The target is a TPM domain-containing protein from Pseudomonadota, possibly a single domain of it. Its site combines an exposed β-strand edge with helical surfaces rich in arginine and tryptophan.

Target sequence: MEMRRFVKHLLTPGWWVRRAFRWPDRQAIRNAVATSELSHRGEIRFAAEGPLPLSNLLSGQTTRARATQLFDMLGVGNTREASGVLIYVQLVDRRVEILADHGIADRIAPTEWERICREMEVAFAQGDWRRGALEAIERTTQLLTVHFPGRPGNPNELEDSPRFF

Starting design, a 70-residue minibinder: NNYLIVSVTFKRKTRGKAEIIKLAIRYLIEIFLGGPNIDDDDDDDDDDDEDDEEFDKLFEGYQQFLDLYF

Modelled complex:
């Protein structure tokens, strides 16, 4: 475990995520996810986090391990075709992790997800948190609509709100 | 178990070192003096304070300070 990372999490206030993604931004992201799920059979989950919980930080949990944990906790794997995607932003580590379930991995090349990550990188480098998140959701929607198109009567699922920790 | 993971690291625009230190000191003074009220837990009553931009700049400087030294 790198001591620099530990100290940065410890000294970063827990309210950062709510100022990076203010209430109107969080609503816009929520609406974008809800609208997206009308056009495809997949699931998109957006999560942003400030400093890790102390116990996770003390255990040395990496950004990737946290994203994997959140994928499970948020139920992103609960799709009939293994077509869930988690977009996770760790503000303190300054990292984006996109986790795509195996139904997606079998159909959509990693280079598509790498492109989405690079676009988020450009936006976040400029402090454009809202725009980076919304563009990532839009591009993910385009990919899922092509590979997992919706069916007539596809139900709208609203219980999967984005999370800001 | 079998998911594809893709990741990237992002960085904010840099500032000069002297400016970063100045902003970080101002941030710490602001927090120590009781600072702006920052609601940390109420998402139903999110009232945006008008003209928060100066505090956000101080905090950004503090973050860059942490990056420089940690």
């Amino acid at each position: 475990m790198e001591m620099r990372r530990f100290v940065k999490h410890l000294l970063t206030p827990g309210w950062w995520v709510r100022r990076a993604f203010r209430w109107p931004d969080r609503q816009a992201i929520r609406n974008a996810v809800a609208t997206s799920e009308l056009s495809h059979r997949g699931e998109i989950r957006f999560a942003a986090e400030g400093p890790l919980p102390l116990s996770n930080l003390l255990s040395g949990q990496t950004t990737r391990a946290r994203a994997t944990q959140l994928f499970d906790m948020l139920g992103v794997g609960n799709t009939r075709e293994a077509s869930g995607v988690l977009i996770y932003v760790q503000l303190v580590d300054r990292r984006v992790e996109i986790l795509a379930d195996h139904g997606i991995a079998d159909r959509i090349a990693p280079t598509e997800w790498e492109r989405i990550c690079r676009e988020m990188e450009v936006a976040f480098a400029q402090g454009d948190w809202r725009r980076g998140a919304l563009e990532a959701i839009e591009r993910t929607t385009q990919l899922l609509t092509v590979h997992f198109p919706g069916r007539p009567g596809n139900p709208n699922e609203l219980e999967d709100s984005p999370r800001f920790f | 178990n079998n998911y594809l993971i893709v990741s990237v690291t992002f960085k904010r625009k840099t500032r000069g070192k002297a400016e970063i230190i100045k902003l970080a000191i101002r941030y710490l003074i602001e927090i120590f003096l009781g600072g702006p009220n920052i609601d940390d837990d109420d998402d139903d009553d999110d009232d945006d304070d008008e003209d928060d931009e100066e505090f956000d700049k101080l905090f950004e400087g503090y973050q860059q300070f942490l990056d420089l030294y940690f």

Binder residues 4 to 10 form a strand that pairs with target R94 to A100. An acidic binder loop and the binder's second helix lie around target W15, R18 and R19, and that helix continues toward target L11 and V7. All structures and outcomes here are computed, not measured.

## Mutant 1

F10Y, R12W and D40Q leave the modelled interface about as good as before. Binder Y10 keeps most of the phenylalanine's neighbours but loses target V89. Binder W12 trades target A125 for W16, R94 and W129, while Q40 lets go of target R18. Gains and losses may cancel, and the starting design stays.

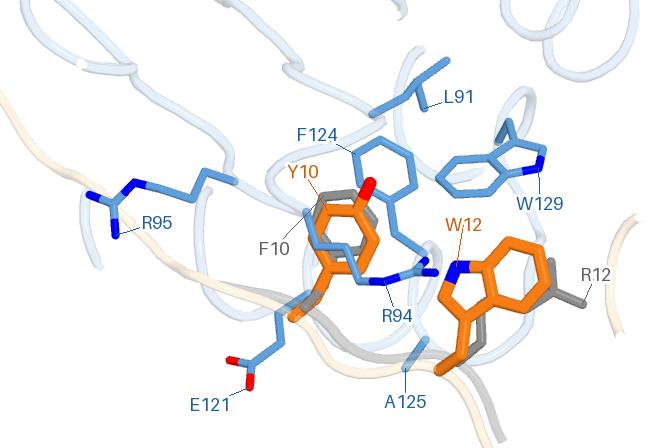
F10Y and R12W, with old side chains gray, new ones orange, and target residues including R94, F124 and W129 blue. Dashes in these pictures mark polar contacts in a single prediction; some don't hold up in repeat predictions, and the text doesn't count them.

## Mutant 2

With V6R, R12K, I38R and F55Y, the predicted effect is strongly negative, and no reliable binding arrangement emerges. Binder V6 previously lay against target W113, E114 and C117, with I38 and F55 against target W15. Adding charge or polarity at these hydrophobic contacts is a plausible cause.

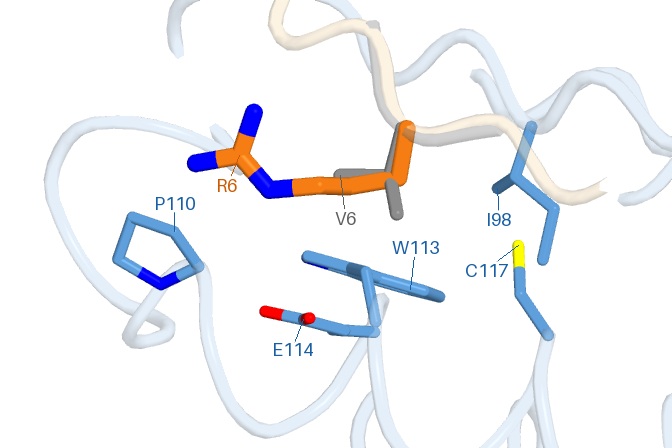
V6R beside target W113, E114 and C117.

## Mutant 3

The mutant with D52I, Y62F, L66V and F70Y is inferior by the score. Binder I52 cannot keep the salt bridges to target R19 and R22, and F62 lacks the hydroxyl that bonded to the target L11 backbone. Binder V66 and Y70 reach target R4, but the new contacts apparently do not repay those polar losses.

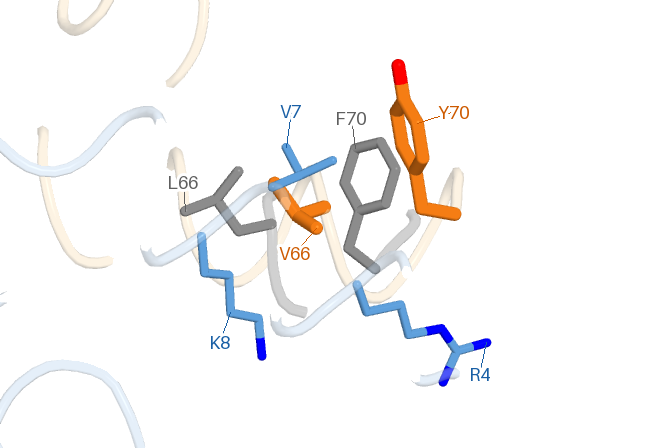
F70Y and L66V near target R4, V7 and K8.

## Mutant 4

The modelled interface deteriorates with V8Y, F59M and D67E. Binder Y8 preserves strand pairing and gains a hydrogen bond to target E121, but loses side-chain contact with V96. Binder M59 exchanges target P13 for R19, and E67 keeps the salt bridge to target R94 but not K8. Any of these could be responsible.

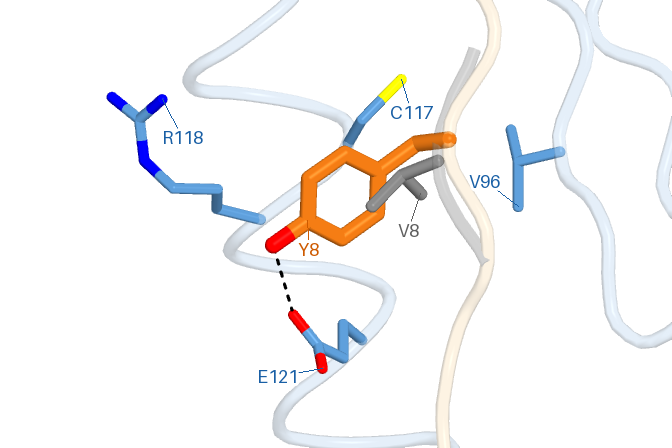
V8Y among target V96, C117, R118 and E121.

## Mutant 5

Y3F, T9D and D56Q have a negative predicted effect. Binder D9 turns a hydrogen bond with target R95 into a salt bridge, but F3 loses target T68, and neutral Q56 gives up the salt bridges to target R19 and R22. Charge may be worth more at position 56 than at 9.

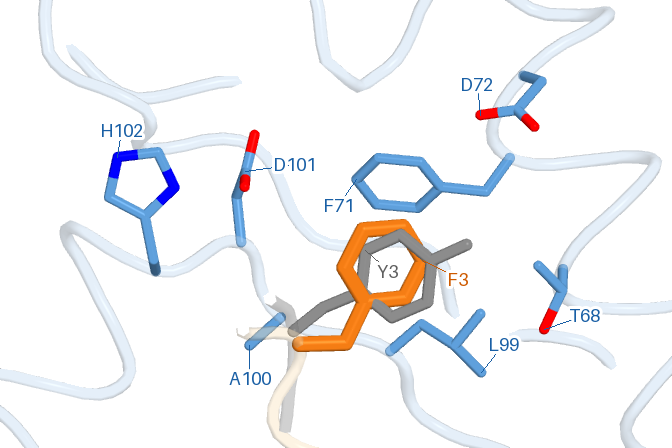
Y3F beside target T68, F71 and L99.

## Mutant 6

The modelled interface improves with P36Y and I38P. Binder P36 had no lasting partner, whereas Y36 rests against target R19 and hydrogen-bonds to it. Binder P38 keeps the isoleucine's contact with target W15 and adds a backbone hydrogen bond to R19. Nearby, binder D39 and D41 gain salt bridges to target R18 and R26 respectively, suggesting that relocating the rigid proline helps seat the loop. Both substitutions are carried forward.

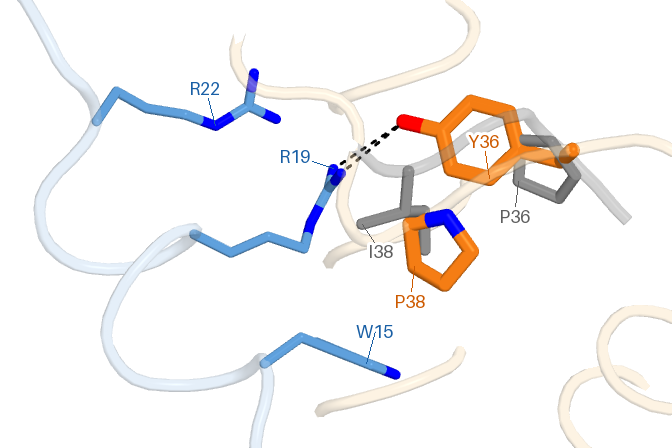
I38P and P36Y with target W15, R19 and R22.

## Mutant 7

F55Q and Y62F give a mutant far inferior by the score to the best design so far. Binder Q55 hydrogen-bonds to target R19 but no longer covers W15, and F62 only grazes target L11, without the backbone bond. The binder loop also loses some contact with R19. The ring at 55, the hydroxyl at 62, or both seem important.

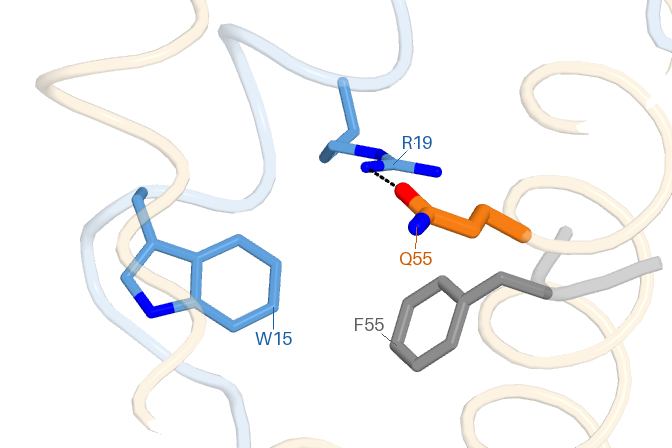
F55Q next to target W15 and R19.

## Mutant 8

For Y3G with D41F, the predicted effect is negative. Glycine removes the binder ring that lay on target T68, F71 and L99, along with its hydrogen bond to D72. Binder F41 forfeits the aspartate's bonds to target R26 and the W23 backbone. Binder Y36 and P38 also release target R19, so the disturbance appears to spread along the loop.

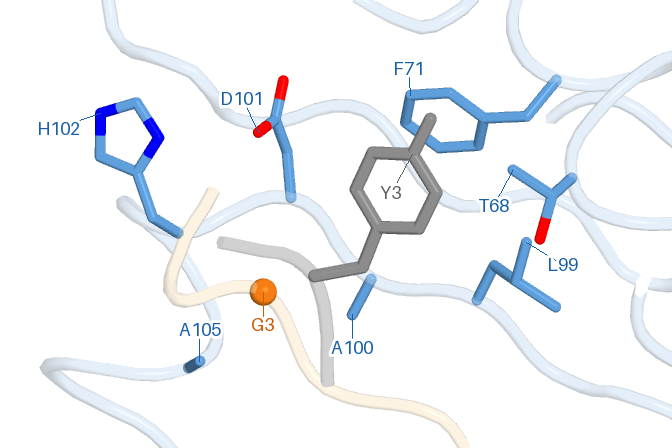
Y3G near target T68, F71, L99 and H102.

## Mutant 9

Together, Y3F, F10W and L66M are superior by the score, and all are kept. Binder W10 retains the phenylalanine's pocket contacts and extends to target L91 and A125, consistent with a larger ring filling the space better. Binder M66 adds target K8 to L11. Binder F3 keeps target F71 and meets D101 but loses T68, D72 and L99. This mutant alone cannot apportion the credit.

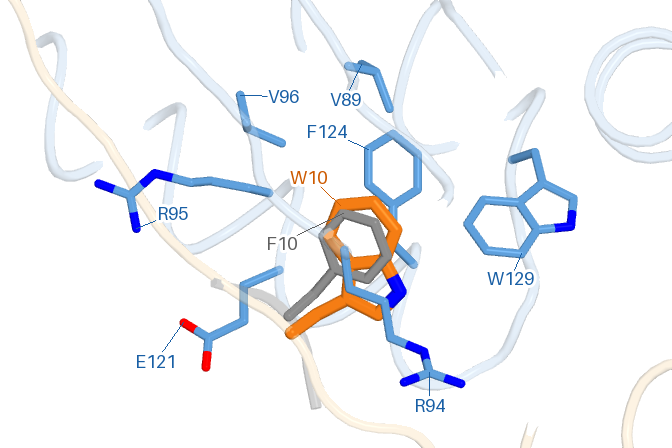
F10W among target V89, V96, F124 and W129.

## Mutant 10

D43E and M66L make no appreciable difference to the prediction and are not kept. Neither acid at binder position 43 has a stable partner here, and L66 holds target L11 while losing K8. Since restoring leucine costs so little, the previous gain probably comes from position 3 or 10.

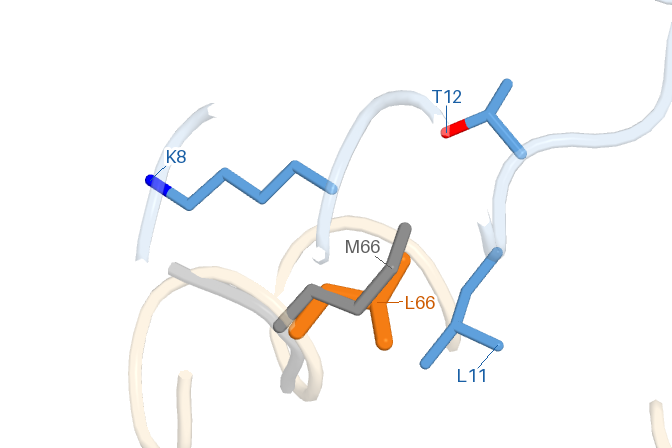
M66L beside target K8, L11 and T12.

## Mutant 11

With W10L, Y62F and D67I, the modelled interface deteriorates sharply, and the binder cannot be placed with confidence. Leucine offers less surface to the pocket around target F124 and W129. The other substitutions remove the hydroxyl bonded to target L11 and the charge paired with K8 and R94. Weakening strand and helix together may be too much.

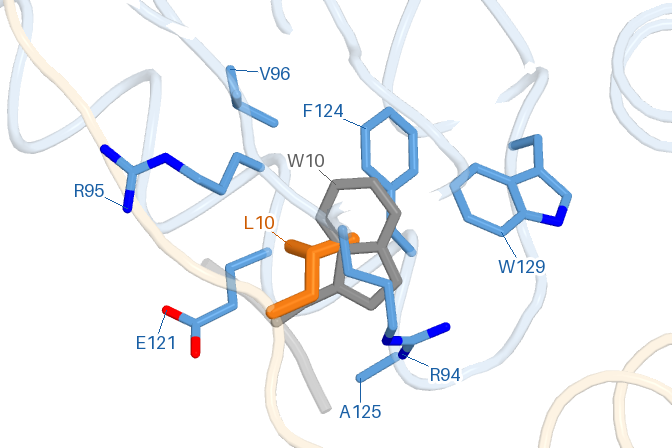
W10L with target V96, E121, F124 and W129.

## Mutant 12

The predicted effect of D43E and D46E is neutral, so the best design so far stands. Neither binder aspartate had a persistent contact. Now E43 just brushes target W23 and E46 remains free, as might be expected when peripheral side chains lengthen without changing charge.

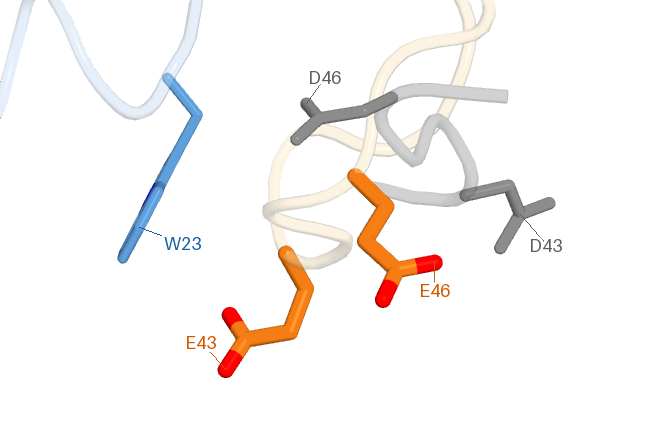
D43E and D46E with target W23.

## Mutant 13

I5R with F59H is far inferior by the score. Binder I5 lay against target R64 and L99. Arginine keeps those neighbours and bonds to target T68, but its positive charge near R64 probably causes repulsion. Binder H59 loses the phenylalanine's contact with target W15, and the binder loop sheds contacts with W15 and R19, which may add to the cost.

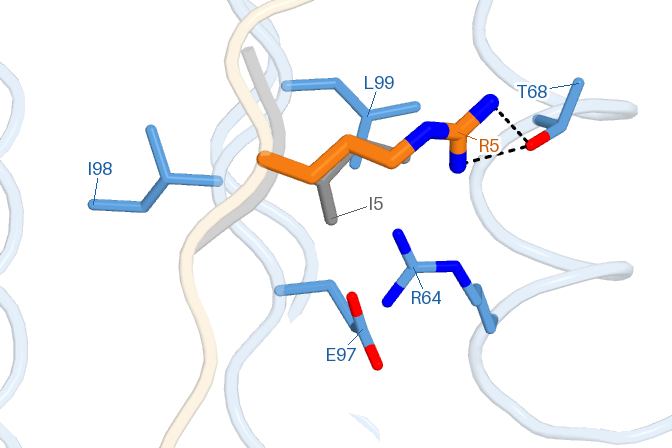
I5R near target R64, T68 and L99.

## Mutant 14

D52V and Y62E have a strongly negative predicted effect, leaving no trustworthy model of the complex. Valine cannot replace binder D52's salt bridges to target R19 and R22. Glutamate, normally charged, cannot donate the hydrogen bond that binder Y62 likely gives to the target L11 backbone. Mutant 3 also changes both positions, so their roles remain entangled.

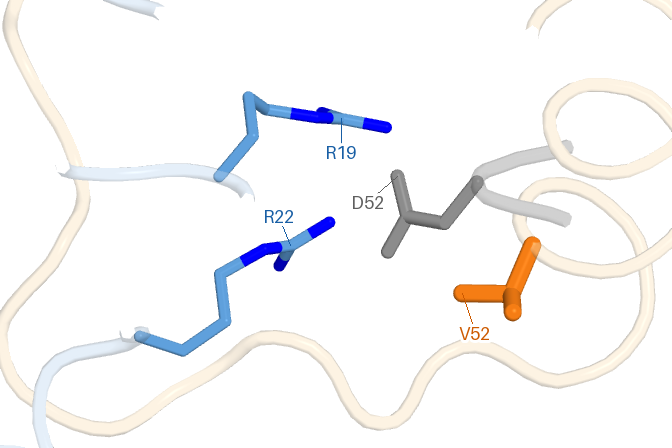
D52V beside target R19 and R22.

## Mutant 15

F3P, K13P, D43E and D46E improve the modelled interface, and all are carried forward. Binder P3 keeps target F71 and trades D101 for L99, although L4 loses target W113. Binder P13, like the lysine, only skims target A125, but neighbouring R12 gains a hydrogen bond to the target Q126 backbone. Binder E43 now rests on target W23, while E46 stays free. The glutamates alone are neutral in mutant 12, which points to one or both prolines, perhaps through stiffening the strand's flanks.

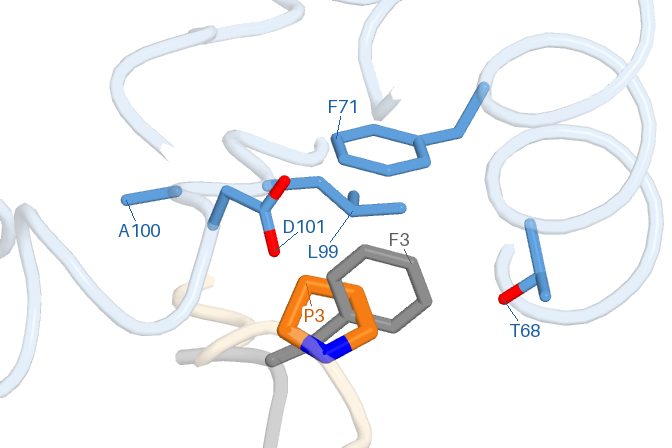
F3P with target F71, L99 and D101.

## Mutant 16

The modelled interface deteriorates severely with V6K, W10D and D56Y, and no dependable placement is found. Charges replace binder V6, which lay by target W113 and C117, and W10, which filled a largely hydrophobic pocket. Burying them would probably be costly. Binder Y56 also lacks the charge that paired with target R19.

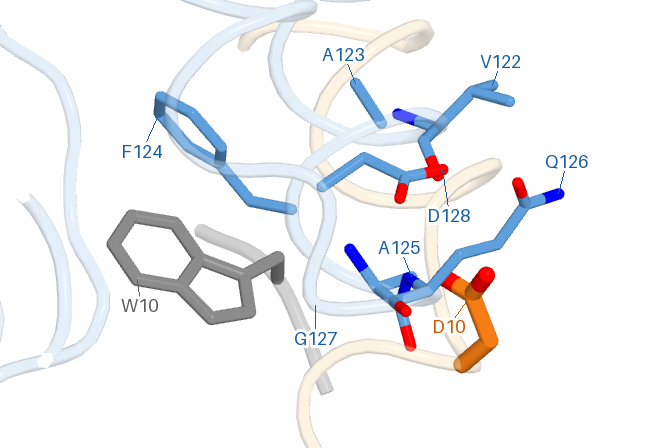
W10D with target residues V122 to D128.

## Mutant 17

By the score, L4V, I5L, D39E and D67R together are far inferior, and the binder's position becomes uncertain. The first three conserve chemistry but alter shape where binder L4 met target A105 and P110, I5 met R64 and L99, and D39 met W15 and R18. D67R reverses a charge facing target K8 and R94, making it a likely but unproven cause.

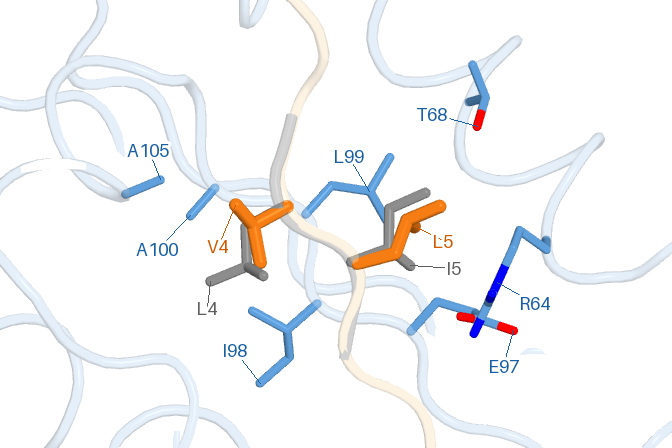
L4V and I5L near target R64, L99, A100 and A105.

## The resulting design

Mutant 15 is the best overall, far superior to the start by the score and with a confidently predicted interface. Relative to the start, it carries Y3P, F10W, K13P, P36Y, I38P, D43E, D46E and L66M.

Final sequence: NNPLIVSVTWKRPTRGKAEIIKLAIRYLIEIFLGGYNPDDDDEDDEDDDEDDEEFDKLFEGYQQFMDLYF

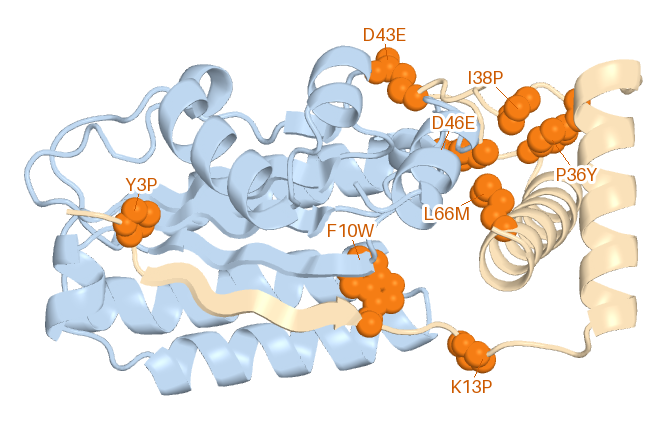
The whole final complex, with the target pale blue, the binder pale orange, and side chains that differ from the start as orange spheres.

## What the target wants

The predictions favor a binder strand paired with the target's edge through L4, V6, V8 and W10. Aliphatic side chains suit positions 4, 5, 6 and 8, and a large aromatic at 10 suits the pocket lined by target V89, L91, F124 and W129. Prolines at 3 and 13 are compatible with this pairing.

Around target W15 and its neighbouring arginines, the predictions favor rings backed by acids: binder Y36 and P38 with D39 and D41 in the loop, and F55 and F59 with D52 and D56 in the helix. Further along, binder Y62 offers a hydroxyl to the target L11 backbone, and D67 pairs with target K8 and R94. Binder positions 43 and 46 accept either acid, and 66 accepts leucine or methionine.

Because every mutant combines substitutions, these preferences are inferences. They argue against charges at binder positions 5, 6 and 10, a smaller side chain at 10, replacing F55, F59 or Y62, and neutralizing or reversing the acids that form salt bridges with the target.